Biochemist: The target is the SANTA domain of human Mis18-binding protein 1: VQLQEWMIKSINNNTAICVEGKLIDVTNIYWHSNVIIERIEHNKLRTISGNVYILKGMIDQISMKEAGYPNYLIRKFMFGFPENWKE

The starting antibody Fv, numbered sequentially along its heavy (HC) and light (LC) chains, is: VH: QITLKESGPTLVKPTQTLTLTCTFSGFSLARSRAHASWIRQPPGKALEWLASIYTKDGKVYNPSLKSRLTVTKDTSKNQVVLTMTNMDPVDTATYYCARMIFFTFFYWGQGTLVTVSS VL: DIQMTQSPSSLSTSVGDRVTITCRASQDISIFVAWYQQKPGKAPKLLIYDANTLQSGVASRFSGSGSGTDFTFTISSLQPEDVATYFCQQTYSLPLTFGQGTKLEIK

In silico complex, binder last:
């Protein structure tokens, strides 16, 4: 699954993360992932159900700010998942 | 502070086309991730999702009703419009609009009962 | 399409009692369920999303749990104003689908 204009969502008291974004190759439809358990690459993630998500482009900073995430977190994930993403 | 209000006819004859308008107040449909949906509820029955429209005009419809439904958005009027063709008495229901975030309906309008009868 | 099956279909209990409503998905939907309260003649109100996250402004006596296919909604101590119909919704995939509802009454 490939997403653009993506953002992260912290769930389960900040113990888990999923992603939401606009599906590539489908006209302006937004989709969200299952819980992320593995960082394959900064822009390539695996969910608990085994699905692979590829993040295209930078994080949606406007949506992240509107959801109340602090700027340091937005910058940390700016280009994808950092190696220490489980913080 | 965010409010949604459905407007349109309350009585429609069989075969006619229903047009409902949802007006948003306290929230702009021009902002990022401003997604909206239409849901209906026949009297005494479960809720049924009809259609959603995404902030960039992507549209998704309930497959069982897709041929009869059209959803549009007018950001200058802060409105979402649902059109449903070929109305039948089984379509009698309360029609709601809602703000959708992550496939979840966070804010609902008060609903408008649409009765389909001759 | 994902079917959501609620049980019980109706429930009558006393003020102060613990209320439990269950919802079963026809396939694994992870944590992606929402719970709504609908009072007679009113629109649904979101109480819980992502299985266990309480919506802002919702009383702490409401809670949710579960993952996969089996989900539970709980009212820890029933209050008179909690008389309503409760619905679950899967938020996992299109088409979005709802449970048939559980009507809660006070004895």
């Amino acid at each position: 699954v490939q997403l653009q204009e993506w953002m992260i969502k912290s769930i389960n008291n900040n113990t888990a993360i999923c992603v939401e974004g606009k599906l590539i190759d489908v006209t302006n439809i937004y989709w969200h992932s299952n819980v992320i358990i593995e960082r394959i690459e900064h822009n390539k993630l695996r969910t608990i159900s085994g699905n692979v998500y590829i993040l295209k482009g930078m994080i949606d900073q406007i949506s992240m700010k509107e959801a109340g995430y602090p700027n340091y977190l937005i910058r940390k994930f700016m280009f994808g998942f950092p190696e220490n993403w489980k913080e | 502070q965010i409010t949604l209000k459905e407007s349109g006819p309350t009585l429609v004859k069989p075969t006619q086309t229903l047009t409902l308008t949802c007006t948003f107040s306290g929230f702009s449909l021009a902002r990022s991730r401003a997604h909206a949906s239409w849901i209906r509820q026949p009297p005494g029955k479960a809720l049924e999702w009809l259609a959603s429209i995404y902030t960039k005009d992507g549209k998704v419809y309930n497959p069982s009703l897709k041929s009869r439904l059209t959803v549009t958005k007018d950001t200058s009027k802060n409105q979402v419009v649902l059109t449903m063709t070929n109305m039948d008495p089984v379509d009698t229901a309360t029609y709601y609009c809602a703000r959708m975030i992550f496939f979840t309906f966070f804010y609902w309008g008060q609903g408008t009962l649409v009765t389909v009868s001759s | 399409d994902i079917q959501m099956t609620q049980s019980p279909s109706s429930l009558s209990t006393s003020v102060g009692d613990r209320v439990t409503i269950t919802c079963r998905a026809s396939q694994d939907i992870s944590i992606f369920v929402a719970w709504y309260q609908q009072k007679p003649g009113k629109a649904p109100k979101l109480l819980i999303y992502d299985a266990n996250t309480l919506q802002s402004g919702v009383a702490s006596r409401f809670s949710g749990s579960g993952s996969g296919t089996d989900f539970t909604f709980t009212i820890s101590s029933l209050q008179p104003e909690d008389v309503a119909t409760y619905f679950c919704q899967q938020t996992y995939s299109l088409p979005l689908t709802f449970g048939q509802g559980t009507k809660l009454e006070i004895k």

Structural biologist: All structures and binding effects here are computed predictions, presumably reasonable guesses, but not measurements.

Biochemist: Will HC K56N with LC Y92L let the binder engage the target more strongly?

Structural biologist: HC Lys56 contacts target Asn28 and salt-bridges Glu5, but lies near the like-charged Lys22. LC Tyr92 grazes target His32. The prediction is yes, more strongly, so this design becomes the incumbent. HC Asn56 adds a hydrogen bond to target Asn28 and packing against Tyr30, while LC Leu92 meets target Asn34. Less repulsion and closer packing may both contribute.

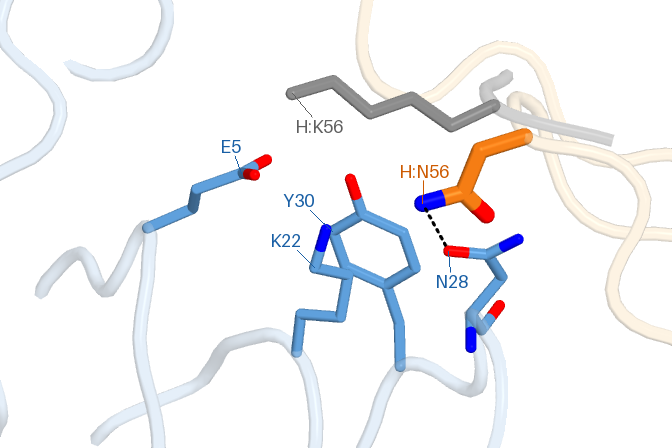
HC K56N beside target Glu5, Lys22, Asn28 and Tyr30, with the old side chain gray, the new orange and target residues blue. Throughout, dashed lines are the polar contacts of just the one model drawn; some don't hold up in repeat predictions, and the text doesn't count them.

Biochemist: If we swap in HC N56K with LC T53N and P95S, does the binder hold on differently?

Structural biologist: HC Asn56 contacts target Asn28 and Tyr30; neither LC residue makes lasting contact. The binder is predicted to lose some hold. No reliable arrangement emerges, so contacts cannot assign blame.

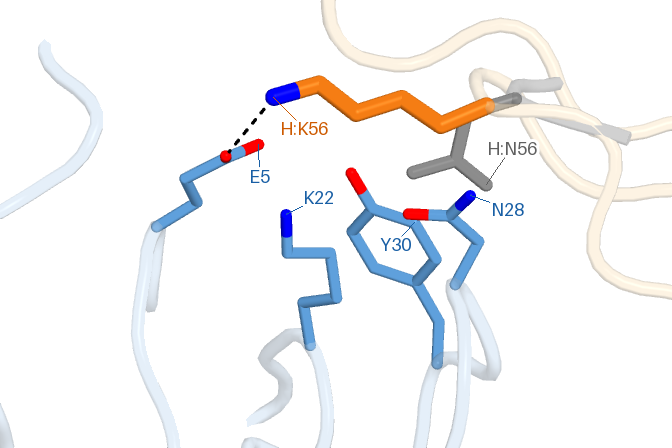
HC N56K with target Glu5, Lys22, Asn28 and Tyr30.

Biochemist: How do HC S32P and N56K alter the interaction?

Structural biologist: HC Ser32 brushes target Ile62, Ser63 and Glu66, and HC Asn56 bonds to target Asn28. The modelled interaction is essentially unaltered, and the incumbent stays. HC Pro32 rests against target Ile62, perhaps offsetting the lysine's return beside target Lys22.

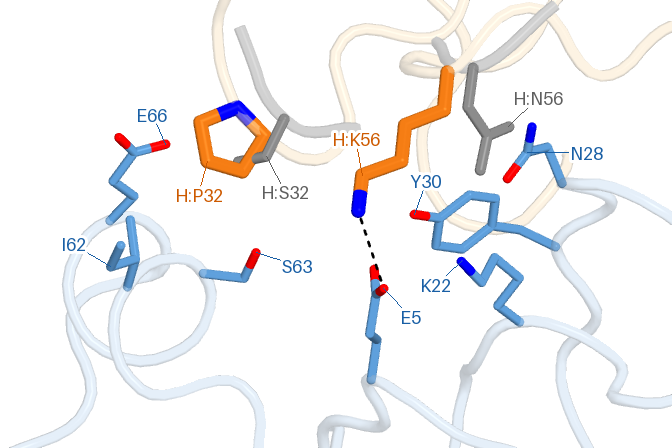
HC N56K and S32P with target Lys22, Asn28, Ile62 and Glu66.

Biochemist: How do HC R33S and Y54P look for binding?

Structural biologist: HC Arg33 salt-bridges target Glu20 and Asp60, hydrogen-bonds Ser63 and the Glu5 backbone, and lies against Met7 and Tyr30. HC Tyr54 covers target Ile29 and Tyr30. They look very poor: predicted binding deteriorates sharply, with no dependable placement. Losing the charge network, the aromatic packing or both could explain it.

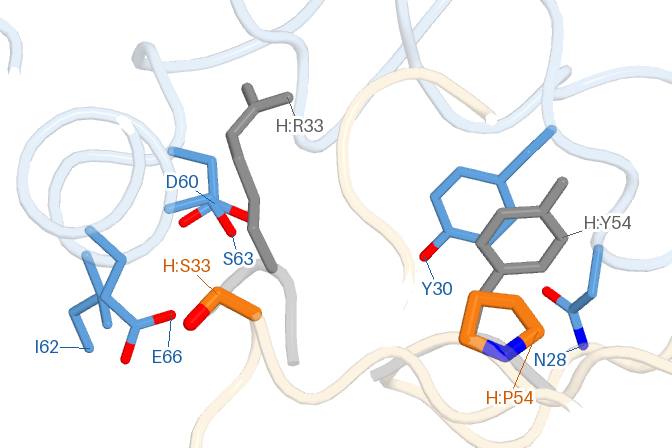
HC R33S and Y54P near target Tyr30, Asp60 and Ser63, with the old binder overlaid on the new pose.

Biochemist: Where does HC R33Y alone land relative to the incumbent?

Structural biologist: It replaces that same arginine between target Glu20 and Asp60. The prediction puts it far below, with no convincing complex. Bulk apparently cannot replace a positive charge at this acidic site.

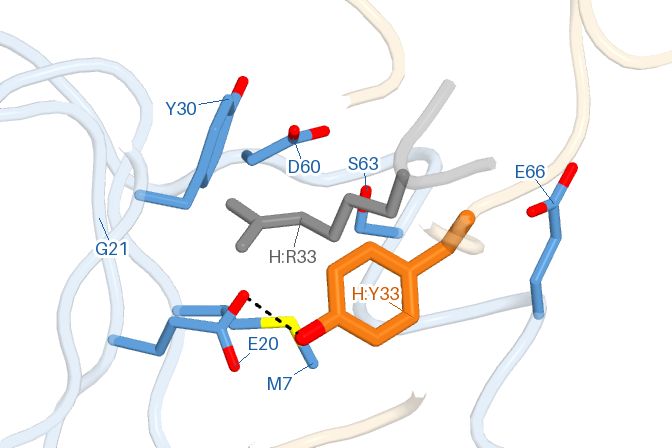
HC R33Y with target Met7, Glu20, Tyr30 and Asp60.

Biochemist: How would binding shift with HC F102N and LC F32S?

Structural biologist: HC Phe102 lies against target Glu20 and His32; LC Phe32 spans target Ile11, Cys18, His32, Asn34 and Val35. Predicted binding weakens greatly, leaving the binder's position uncertain. Small polar groups probably cannot cover this surface, though neither mutation is tested alone.

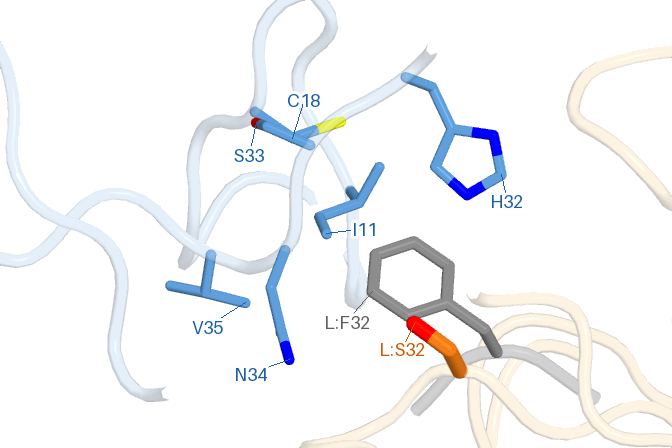
LC F32S with target Ile11, Cys18, His32 and Asn34.

Biochemist: Will HC N56K and F106H with LC L92Y make it engage more strongly?

Structural biologist: HC Asn56 touches target Asn28 and Tyr30, LC Leu92 touches target Asn34, and HC Phe106 has no consistent partner. No, less strongly, by prediction. HC Lys56 again approaches target Glu5 and Lys22, LC Tyr92 only skims the surface, and HC His106 stays unengaged. HC Phe103 and LC Phe32 lose contact with target Trp31 and His32 respectively, suggesting a looser fit.

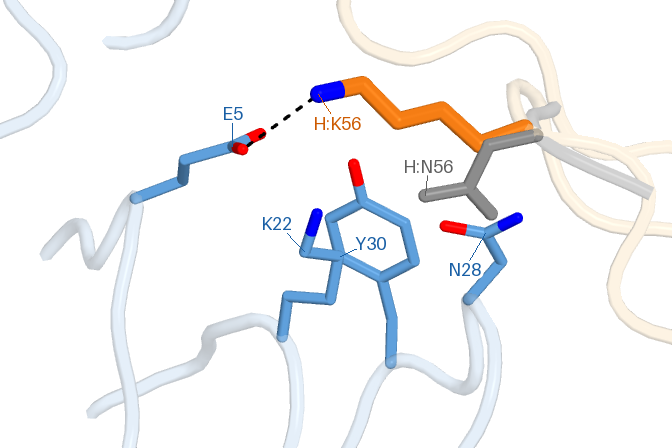
HC N56K near target Glu5, Lys22, Asn28 and Tyr30.

Biochemist: With HC Y54F and T55S, does it hold on differently?

Structural biologist: Both original residues lean on target Tyr30; HC Tyr54 also bonds to its backbone and touches target Ile29. Yes, it is predicted to hold better, and both mutations carry forward. HC Phe54 keeps the packing without the hydrogen bond, and HC Ser55 scarcely reaches target Tyr30. HC Asn56 shifts its side-chain bond to the target Asn28 backbone. The loop may settle more comfortably, but the contacts don't clearly explain the gain.

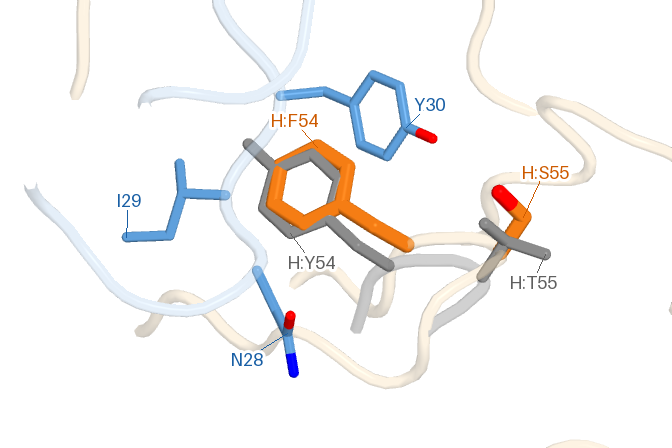
HC Y54F and T55S with target Asn28, Ile29 and Tyr30.

Biochemist: How does HC I101Q with LC I31V and S93T alter the interaction?

Structural biologist: HC Ile101 makes no stable contact, LC Ile31 rests on target Ile11, and LC Ser93 grazes target Trp31. The computed interaction is enhanced, giving a new incumbent. HC Gln101 remains unengaged, LC Val31 only brushes the target, and LC Thr93 packs against target Trp31. Threonine's extra methyl may help, but its share is unresolved.

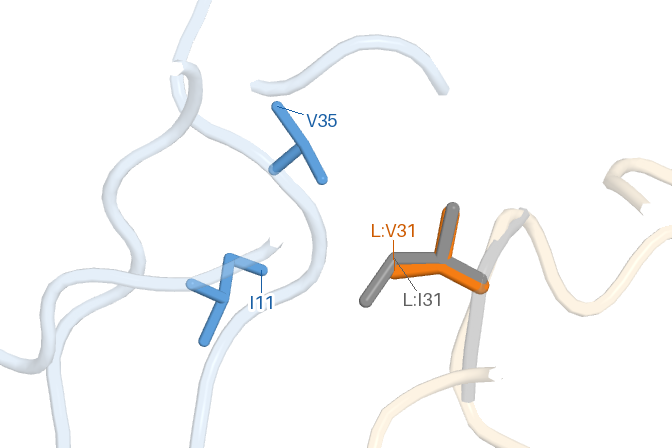
LC I31V with target Ile11 and Val35.

Biochemist: How do HC F54Y and N56K with LC T93S look?

Structural biologist: The outgoing HC residues cover target Asn28 through Tyr30, and LC Thr93 meets target Trp31. Poor; predicted binding deteriorates. HC Tyr54 regains its hydrogen bond, but HC Lys56 contacts only target Asn28, LC Ser93 disengages, and HC Arg31 loses its salt bridge to target Glu66. Those losses plausibly outweigh the bond.

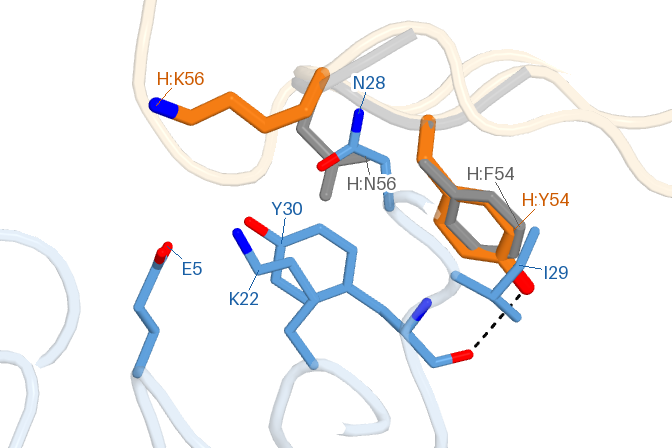
HC N56K and F54Y with target Lys22, Asn28, Ile29 and Tyr30.

Biochemist: Where does HC V60M land?

Structural biologist: HC Val60 sits against target Ile29. The design is predicted to be on par, so valine stays. Methionine touches the same residue, suggesting extra length adds little.

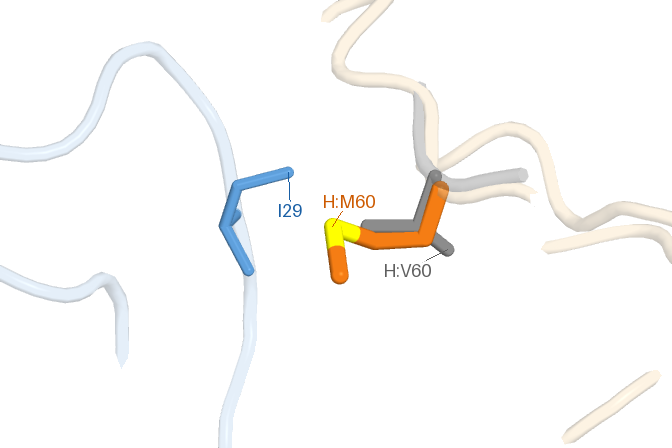
HC V60M with target Ile29.

Biochemist: How would binding shift with HC N56Q and LC L92F?

Structural biologist: HC Asn56 contacts target Asn28 and Tyr30, and LC Leu92 target Asn34. Binding is expected to strengthen slightly, and both are kept. The longer, neutral HC Gln56 hydrogen-bonds both target Glu5 and Lys22, which may help, while LC Phe92 retains the packing on target Asn34.

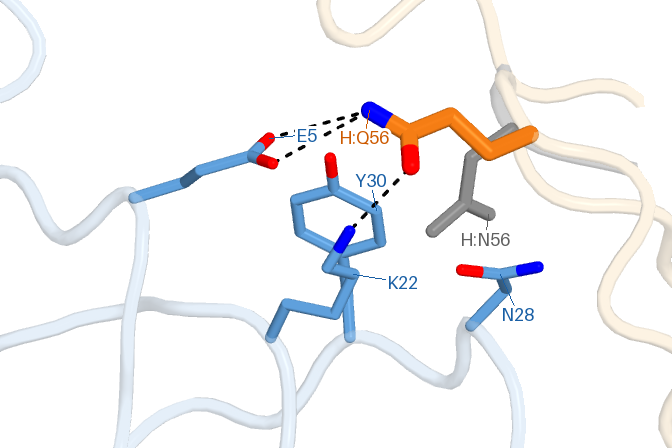
HC N56Q with target Glu5, Lys22, Asn28 and Tyr30.

Biochemist: Will LC N52T let it engage more strongly?

Structural biologist: LC Asn52 hydrogen-bonds target Asn12. No, about as strongly in the prediction, so the incumbent stands. Threonine preserves that bond, apparently serving equally well.

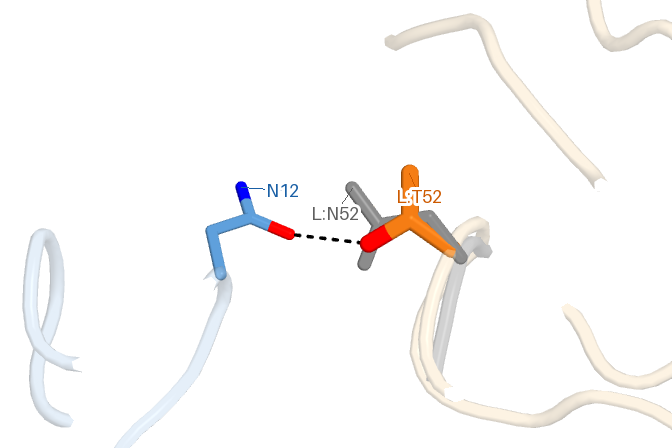
LC N52T with target Asn12.

Biochemist: If we swap in HC Q56S, does the hold change?

Structural biologist: HC Gln56 bonds to target Glu5, Lys22 and Asn28. Yes, the modelled hold is slightly better, making this the incumbent. Serine gives up target Glu5 and Lys22 but adds a bond to the Asn28 backbone. A short side chain may cost less to immobilize, and the longer reach seems dispensable.

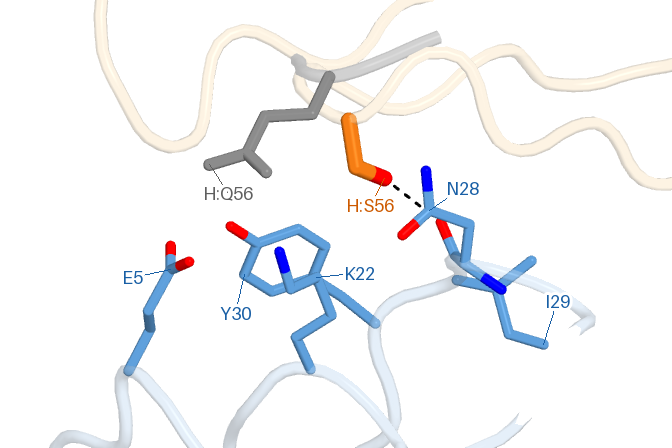
HC Q56S with target Glu5, Lys22 and Asn28.

Biochemist: How do HC S56N and LC N52T alter the interaction?

Structural biologist: HC Ser56 bonds to target Asn28, and LC Asn52 to target Asn12. The predicted interaction is diminished. Those bonds survive and HC Asn56 adds contact with target Tyr30, although LC Asp50 leaves target Ile11. LC N52T was neutral earlier, which casts suspicion on HC S56N, but the contacts offer no clear cause.

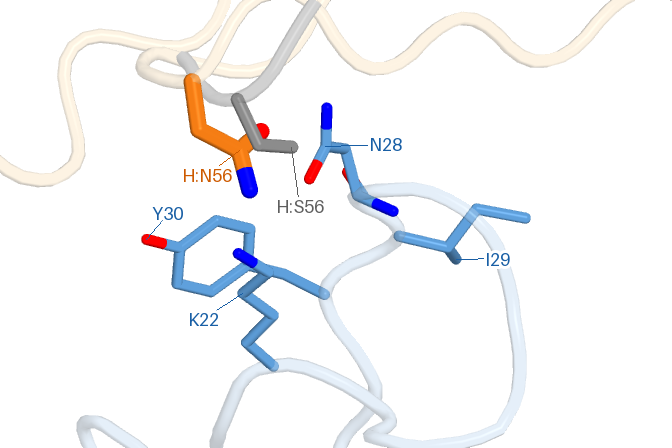
HC S56N with target Lys22, Asn28, Ile29 and Tyr30.

Biochemist: How do HC F54Y and LC D50S look?

Structural biologist: HC Phe54 covers target Ile29 and Tyr30; LC Asp50 salt-bridges target Lys9 and touches Ile11. Poor; computed binding deteriorates. HC Tyr54 again bonds to the target Tyr30 backbone, but LC Ser50 lacks the salt bridge, and HC Ser56 loses its backbone bond to target Asn28. Either loss could matter.

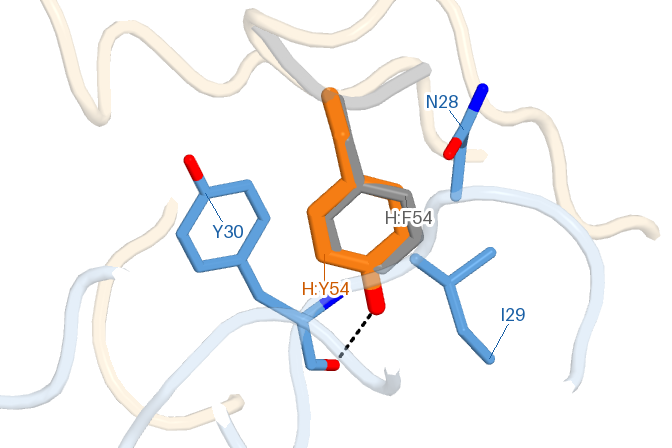
HC F54Y with target Asn28, Ile29 and Tyr30.

Biochemist: Which design comes out best?

Structural biologist: The one carrying HC Y54F, T55S, K56S and I101Q with LC I31V, Y92F and S93T, predicted to bind far better than the start: VH: QITLKESGPTLVKPTQTLTLTCTFSGFSLARSRAHASWIRQPPGKALEWLASIFSSDGKVYNPSLKSRLTVTKDTSKNQVVLTMTNMDPVDTATYYCARMQFFTFFYWGQGTLVTVSS VL: DIQMTQSPSSLSTSVGDRVTITCRASQDISVFVAWYQQKPGKAPKLLIYDANTLQSGVASRFSGSGSGTDFTFTISSLQPEDVATYFCQQTFTLPLTFGQGTKLEIK

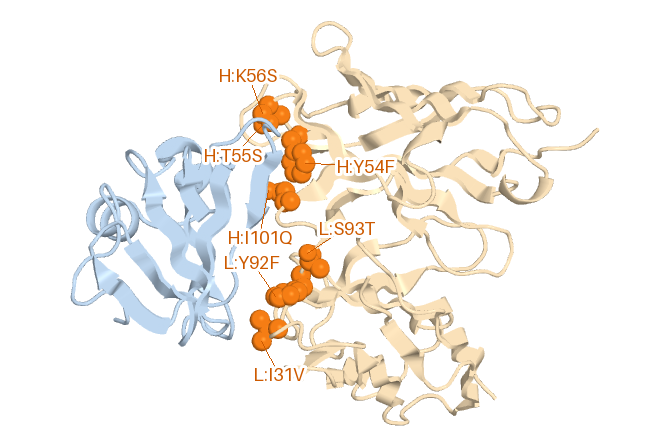
The final complex, with the target pale blue, the binder pale orange and side chains that differ from the start as orange spheres.

Biochemist: What does this target want from a binder?

Structural biologist: Most clearly, the predictions favor HC Arg33 pairing with target Glu20 and Asp60. They also favor aromatic packing along the target's strands: HC Phe54 on Ile29 and Tyr30, HC Phe102 on Met7, Lys9 and Glu20, HC Phe103 on Trp31 and His32, and LC Phe32 on Ile11, Cys18 and His32. HC position 56 does best with a small, neutral serine bonding to target Asn28.

Less certainly, since they changed alongside other positions, the predictions favor acidic LC Asp50 facing target Lys9, leucine or phenylalanine at LC 92, and threonine at LC 93. HC 60 and LC 52 tolerate conservative swaps made singly. The predictions argue against replacing HC Arg33, stripping the rings from HC 102 and LC 32 together and, more tentatively, putting tyrosine at HC 54 or lysine at HC 56.